The target is a bacterial deoxyuridine 5'-triphosphate nucleotidohydrolase, the enzyme that hydrolyzes dUTP to dUMP. The site is a patch made almost entirely of loops, met by a 94-residue minibinder.

Target sequence: MQRRLIQARIVNPLLGTDAIPLPDYATGGSAALDLRACLEAPVTLAPGERLPVPTGLALNMMDPGLVAIVASRSGLSLKHGIRVAQGIGVIDADYHGEIKVLLANDGGAPYAIQPGERIAQLLFQPVVQVGLHLVGAFDTATERGEGGFGSTGRH

Starting binder: ASERLRRYLRENLRILKRFIRENPDSLEARRFLGRFFRLVRAFTGAAPADTPLAKKYAGASDEEKERVARDMMDERYRSSPLFREFMERLRREQ

On the target, P13 and L14 offer a hydrophobic surface, with the acids D18 and E40 nearby and P42, Q114 and P115 extending the patch. Binder helix 1 rests K17, I20 and R21 against target P13, while helix 2 brings R30, L33, F37, R38 and R41 to the site. All structures and binding effects here are computed, and none has been tested experimentally.

## Step 1: K17Y/R38D

The K17Y/R38D variant's engagement with the target likely remains steady. Binder Y17 trades a salt bridge to target E40 for a hydrogen bond and adds contact with target L14, while D38 loses the bonds to target D18. Binder R14 picks up a salt bridge to target E40, which may help offset the losses. The start remains the incumbent, our best design so far.

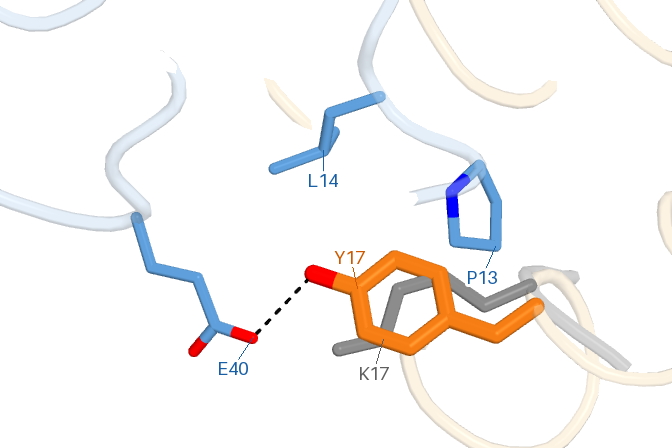
K17Y is shown with the old side chain gray, the new one orange, and target P13, L14 and E40 blue. Throughout, dashed lines are the polar contacts of just the one model drawn; some don't hold up in repeat predictions, and the text doesn't count them.

## Step 2: R30Q/F37L

R30Q/F37L, placed in the incumbent, shifts predicted binding sharply for the worse, leaving no reliable model of the complex. Binder R30 hydrogen-bonds to the backbone of target P13 and L15, and F37 lies against target L14, A19, E40 and P115. The smaller replacements probably fall short, though either could be responsible.

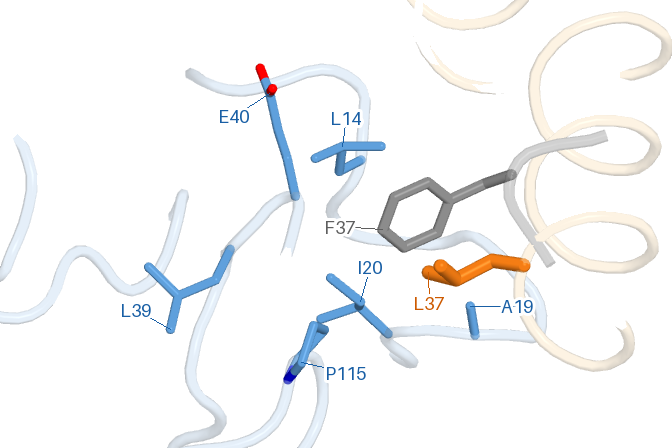
F37L is shown among target L14, A19, I20, L39, E40 and P115.

## Step 3: L13F

Within the binder, L13F increases predicted affinity. Leucine at this helix 1 position only grazes target E40, whereas phenylalanine settles against both L14 and E40 of the target. The larger ring seems to fill space that leucine leaves open, and this variant becomes the incumbent.

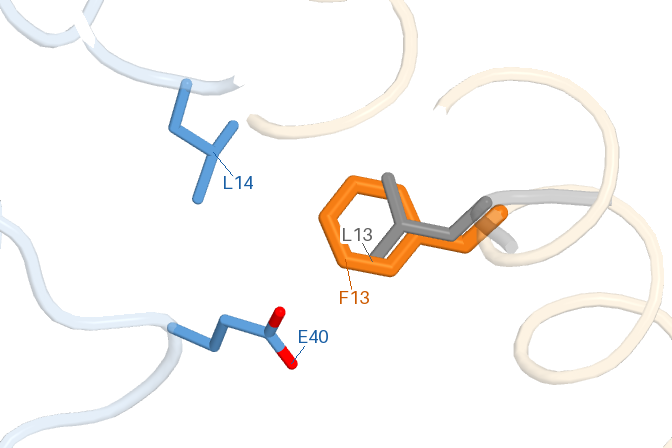
L13F is shown beside target L14 and E40.

## Step 4: R38N/A46L

The R38N/A46L variant's engagement likely fades. Binder N38 loses arginine's salt bridge and backbone hydrogen bond to target D18, and binder R41 loses a hydrogen bond to target Q114. L46, in a binder loop, gains closer contact with target P42, apparently too little to compensate.

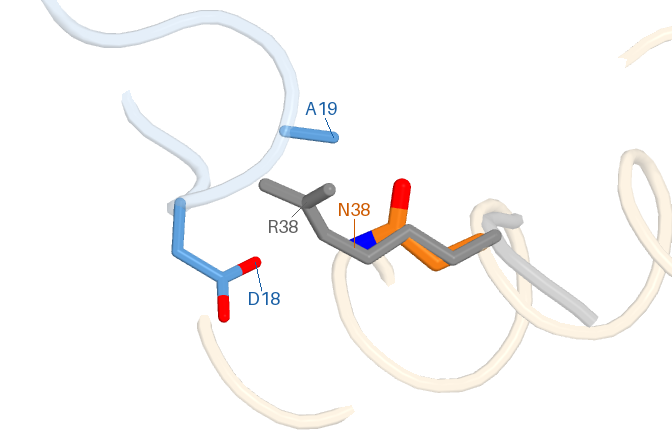
R38N is shown near target D18 and A19.

## Step 5: F13H

Placed in the incumbent, F13H shifts modelled binding very unfavorably, and the binder no longer docks convincingly. Histidine keeps a ring but is smaller and more polar, so it is presumably a poor substitute for phenylalanine against target L14 and E40.

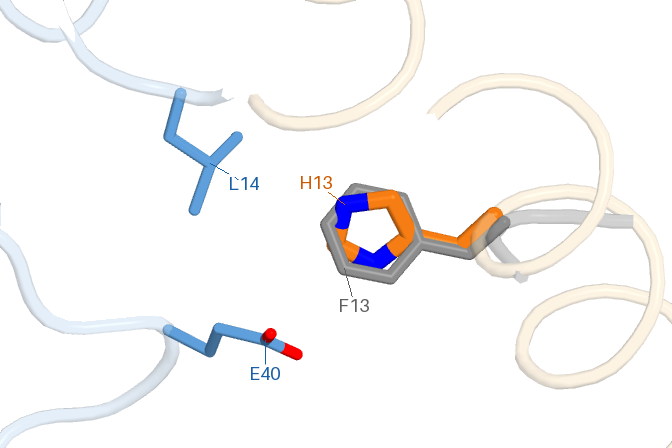
F13H is shown beside target L14 and E40.

## Step 6: K17N/R38I

The K17N/R38I change greatly decreases predicted affinity. It removes the binder's positive charges that pair with target E40 and D18. Losing both pairings may be the cause, but there is no dependable bound structure in which to check.

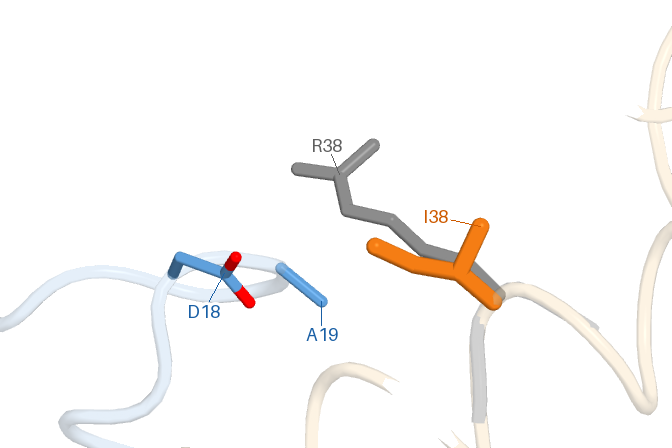
R38I is overlaid on the earlier design's pose, near target D18 and A19.

## Step 7: L33D

The L33D variant's engagement likely fades drastically, and its placement becomes uncertain. Binder L33 nestles among target P13, L14 and T17. Aspartate would put a charge into that largely nonpolar contact, probably paying to shed water with no opposite charge to greet it.

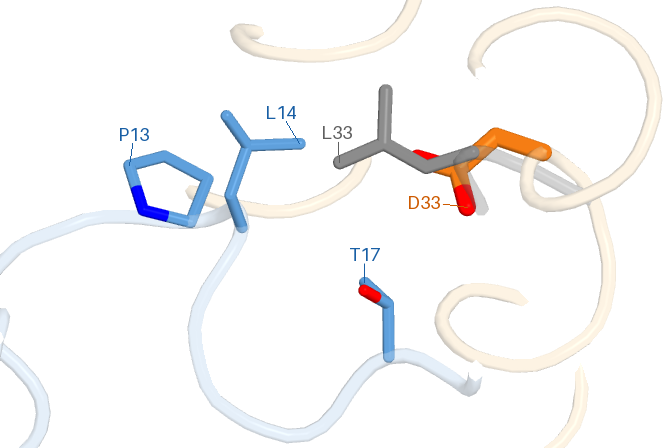
L33D is overlaid on the earlier pose, with target P13, L14 and T17.

## Step 8: R31K/A46M

R31K/A46M leaves predicted binding about where it was. Binder K31 keeps the charge and, like arginine, only brushes target D18. M46 reaches target A41 and P42, but the added contact brings no clear benefit, so the incumbent still carries only L13F.

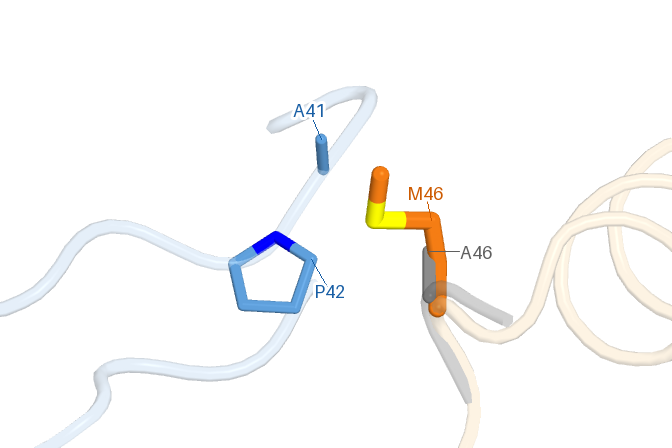
A46M is shown beside target A41 and P42.

## Step 9: K17Y/R38W

The K17Y/R38W change sharply decreases computed affinity, with no trustworthy bound arrangement. Neither replacement can keep the salt bridges to target E40 and D18. Y17 is tolerated in step 1, so tryptophan's bulk is a suspect, but the binder now also carries F13, which might compete with tyrosine for target L14 and E40.

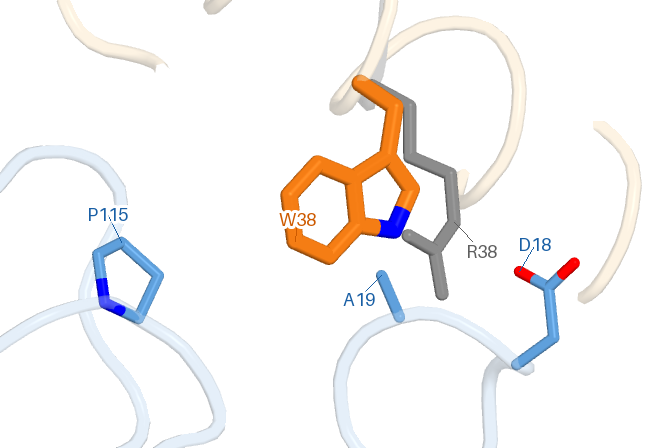
R38W is overlaid on the earlier pose, near target D18, A19 and P115.

## Step 10: K17R/R38M

The K17R/R38M variant's engagement likely weakens. Binder R17 preserves both the contact with target P13 and the salt bridge to target E40. M38, however, gives up the bonds to target D18, and binder R21 slips off target P13. Those losses are the more plausible explanation.

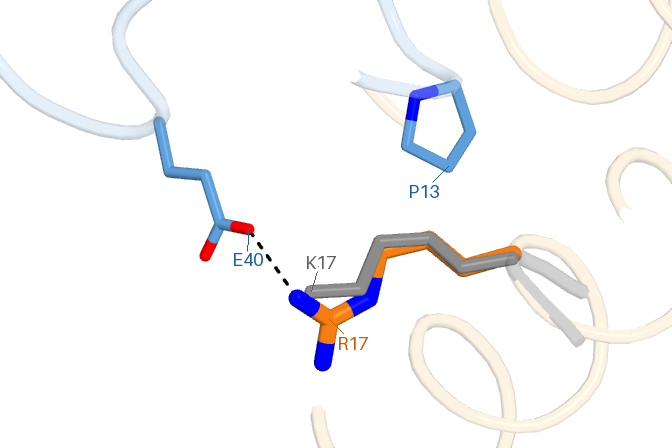
K17R is shown with target P13 and E40.

## Step 11: F13Y/R30A

In the incumbent, F13Y/R30A makes expected binding much poorer, and no clear docking emerges. Alanine cannot reproduce binder R30's contact with target I10 or its hydrogen bonds to the target backbone. Tyrosine adds a hydroxyl to the ring beside target L14, which may carry its own cost.

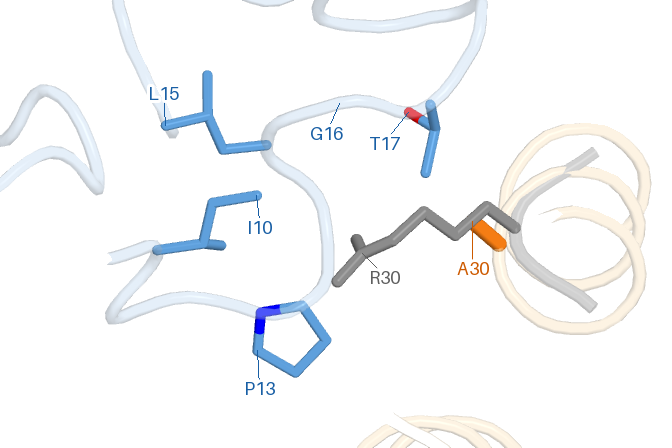
R30A is overlaid on the earlier pose, with target I10, P13, L15, G16 and T17.

## Step 12: R35Y/R38F

The R35Y/R38F change greatly lowers predicted affinity, leaving the new contacts unresolved. In the incumbent, R35 lies at the fringe of target D18 and R38 pairs with it directly. Two aromatic rings probably suit that carboxylate much less well than two positive charges.

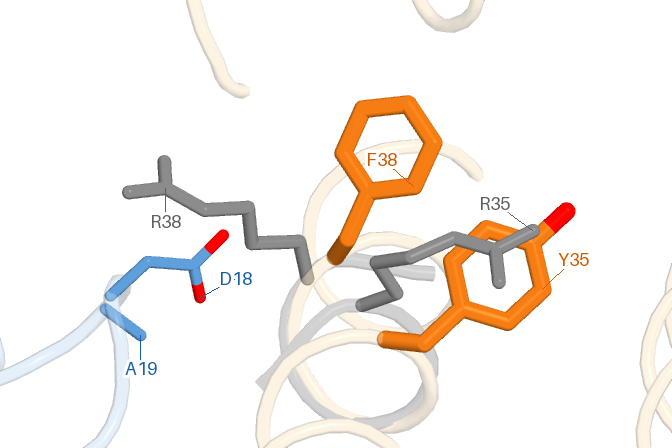
R38F and R35Y are overlaid on the earlier pose, near target D18 and A19.

## Step 13: R14E/A46D

The R14E/A46D variant's engagement likely intensifies. Binder D46 rests against target P42, which alanine only skims. Yet E14, replacing a helix 1 arginine with no steady partner, brings a negative charge close to target E40, which would ordinarily be unfavorable. The contacts do not really explain the gain. Both changes join L13F in the incumbent.

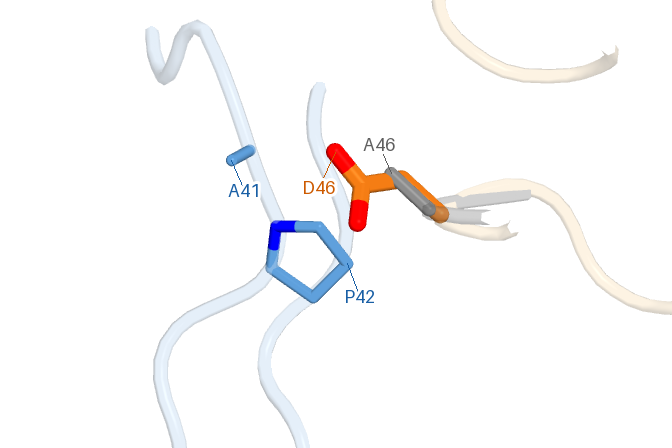
A46D is shown beside target A41 and P42.

## Step 14: K17Q/R67K

K17Q/R67K shifts modelled binding unfavorably. Binder Q17 still touches target P13, but the salt bridge to target E40 becomes a hydrogen bond. Position 67, on helix 4, has no steady target contact either way. The lost charge pair is the likelier cause, even though binder E14 no longer sits close to target E40.

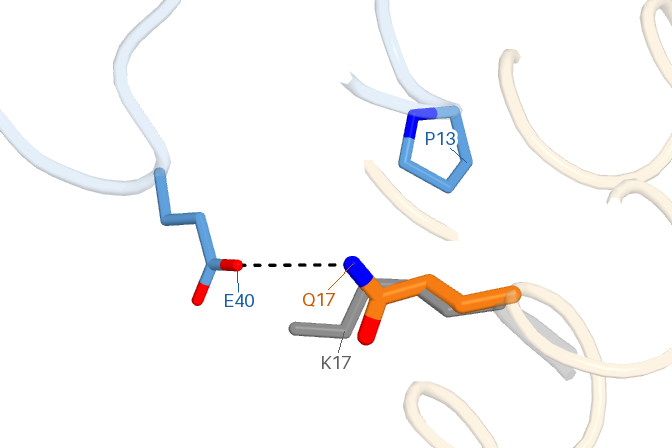
K17Q is shown with target P13 and E40.

## Step 15: R30N

Within the binder, R30N severely decreases predicted affinity, and the complex is no longer well defined. This time position 30 changes alone. Asparagine can donate hydrogen bonds, but it is uncharged and probably too short to reach the backbone of target P13 and L15.

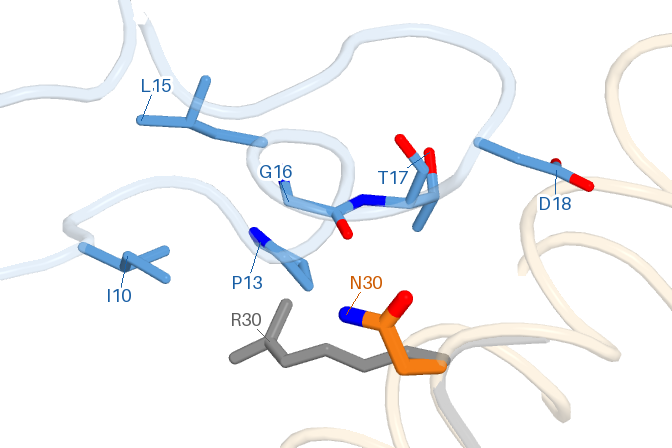
R30N is shown with target I10, P13, L15, G16, T17 and D18.

## Step 16: R21Y/G34I

The R21Y/G34I variant's engagement likely falls steeply, with no credible docked model. Binder G34, on helix 2, lies just at the surface of target T17, D18 and A19, so a branched side chain may not fit. Replacing R21 could also disturb its contact with target P13.

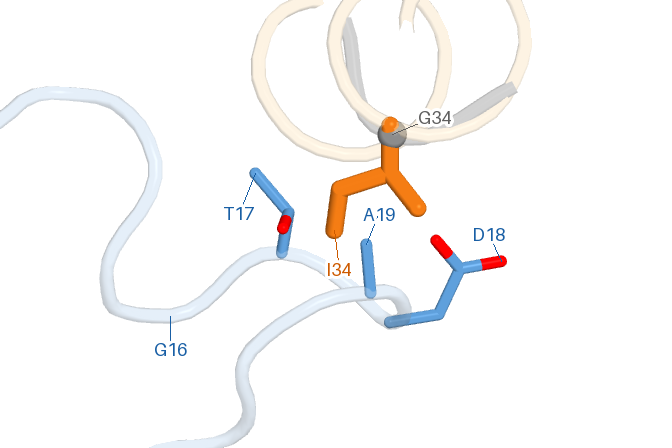
G34I is overlaid on the earlier pose, against target G16, T17, D18 and A19.

## Step 17: R30Y/L33Y

R30Y/L33Y, placed in the incumbent, makes computed binding far weaker, and the binder finds no settled position. Y30 is unlikely to reproduce arginine's hydrogen bonds to the target backbone, and Y33 may be too large for leucine's place among target P13, L14 and T17.

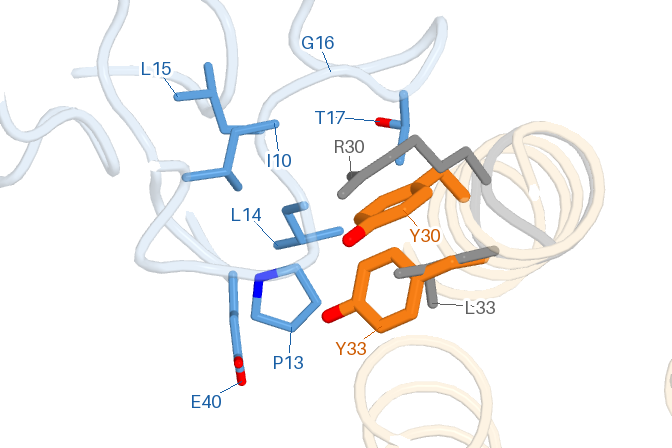
R30Y and L33Y are overlaid on the earlier pose, with target I10, P13, L14, L15, G16, T17 and E40.

## Step 18: I20V/T44S

The I20V/T44S change increases predicted affinity. Each side chain loses one carbon. Binder V20 meets target P13 as isoleucine does, and position 44 on helix 2 has no steady target contact before or after, so the contacts leave the gain unexplained. Both changes are kept.

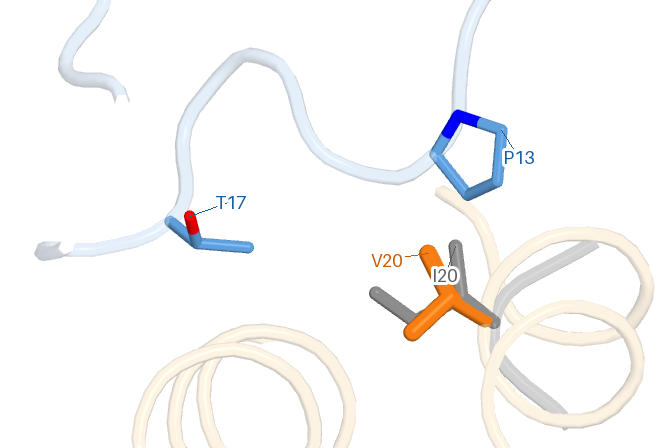
I20V is shown beside target P13 and T17.

## What the target asks of a binder

The best design overall is L13F/R14E/I20V/T44S/A46D, predicted to bind far better than the start and with a confidently modelled interface.

Final binder: ASERLRRYLRENFEILKRFVRENPDSLEARRFLGRFFRLVRAFSGDAPADTPLAKKYAGASDEEKERVARDMMDERYRSSPLFREFMERLRREQ

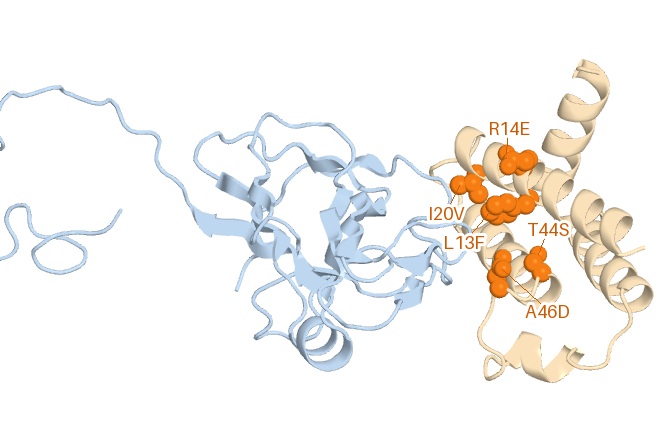
The final complex is shown with the target pale blue, the binder pale orange, and side chains that differ from the start as orange spheres.

The predictions favor a nonpolar center over target P13 and L14, built from binder F13, V20, L33 and F37. Single changes support phenylalanine over leucine or histidine at 13, and leucine over aspartate at 33. They also support arginine over asparagine at 30, where it reaches the target backbone.

Around that center, the models favor positive partners for the target's acids: binder K17 for E40 and binder R38 for D18. This evidence comes from paired changes, and one pair replaces both without a clear penalty. At the edges, binder R21 meets target P13, R41 meets target Q114 and P115, and D46 meets target P42. Binder E14 with D46, and V20 with S44, are supported only as pairs.

The predictions argue against polar or charged replacements in the center and against shortening R30. More tentatively, they disfavor shrinking F37 and putting bulky hydrophobic side chains at binder positions 34 and 38, which face target D18 and A19.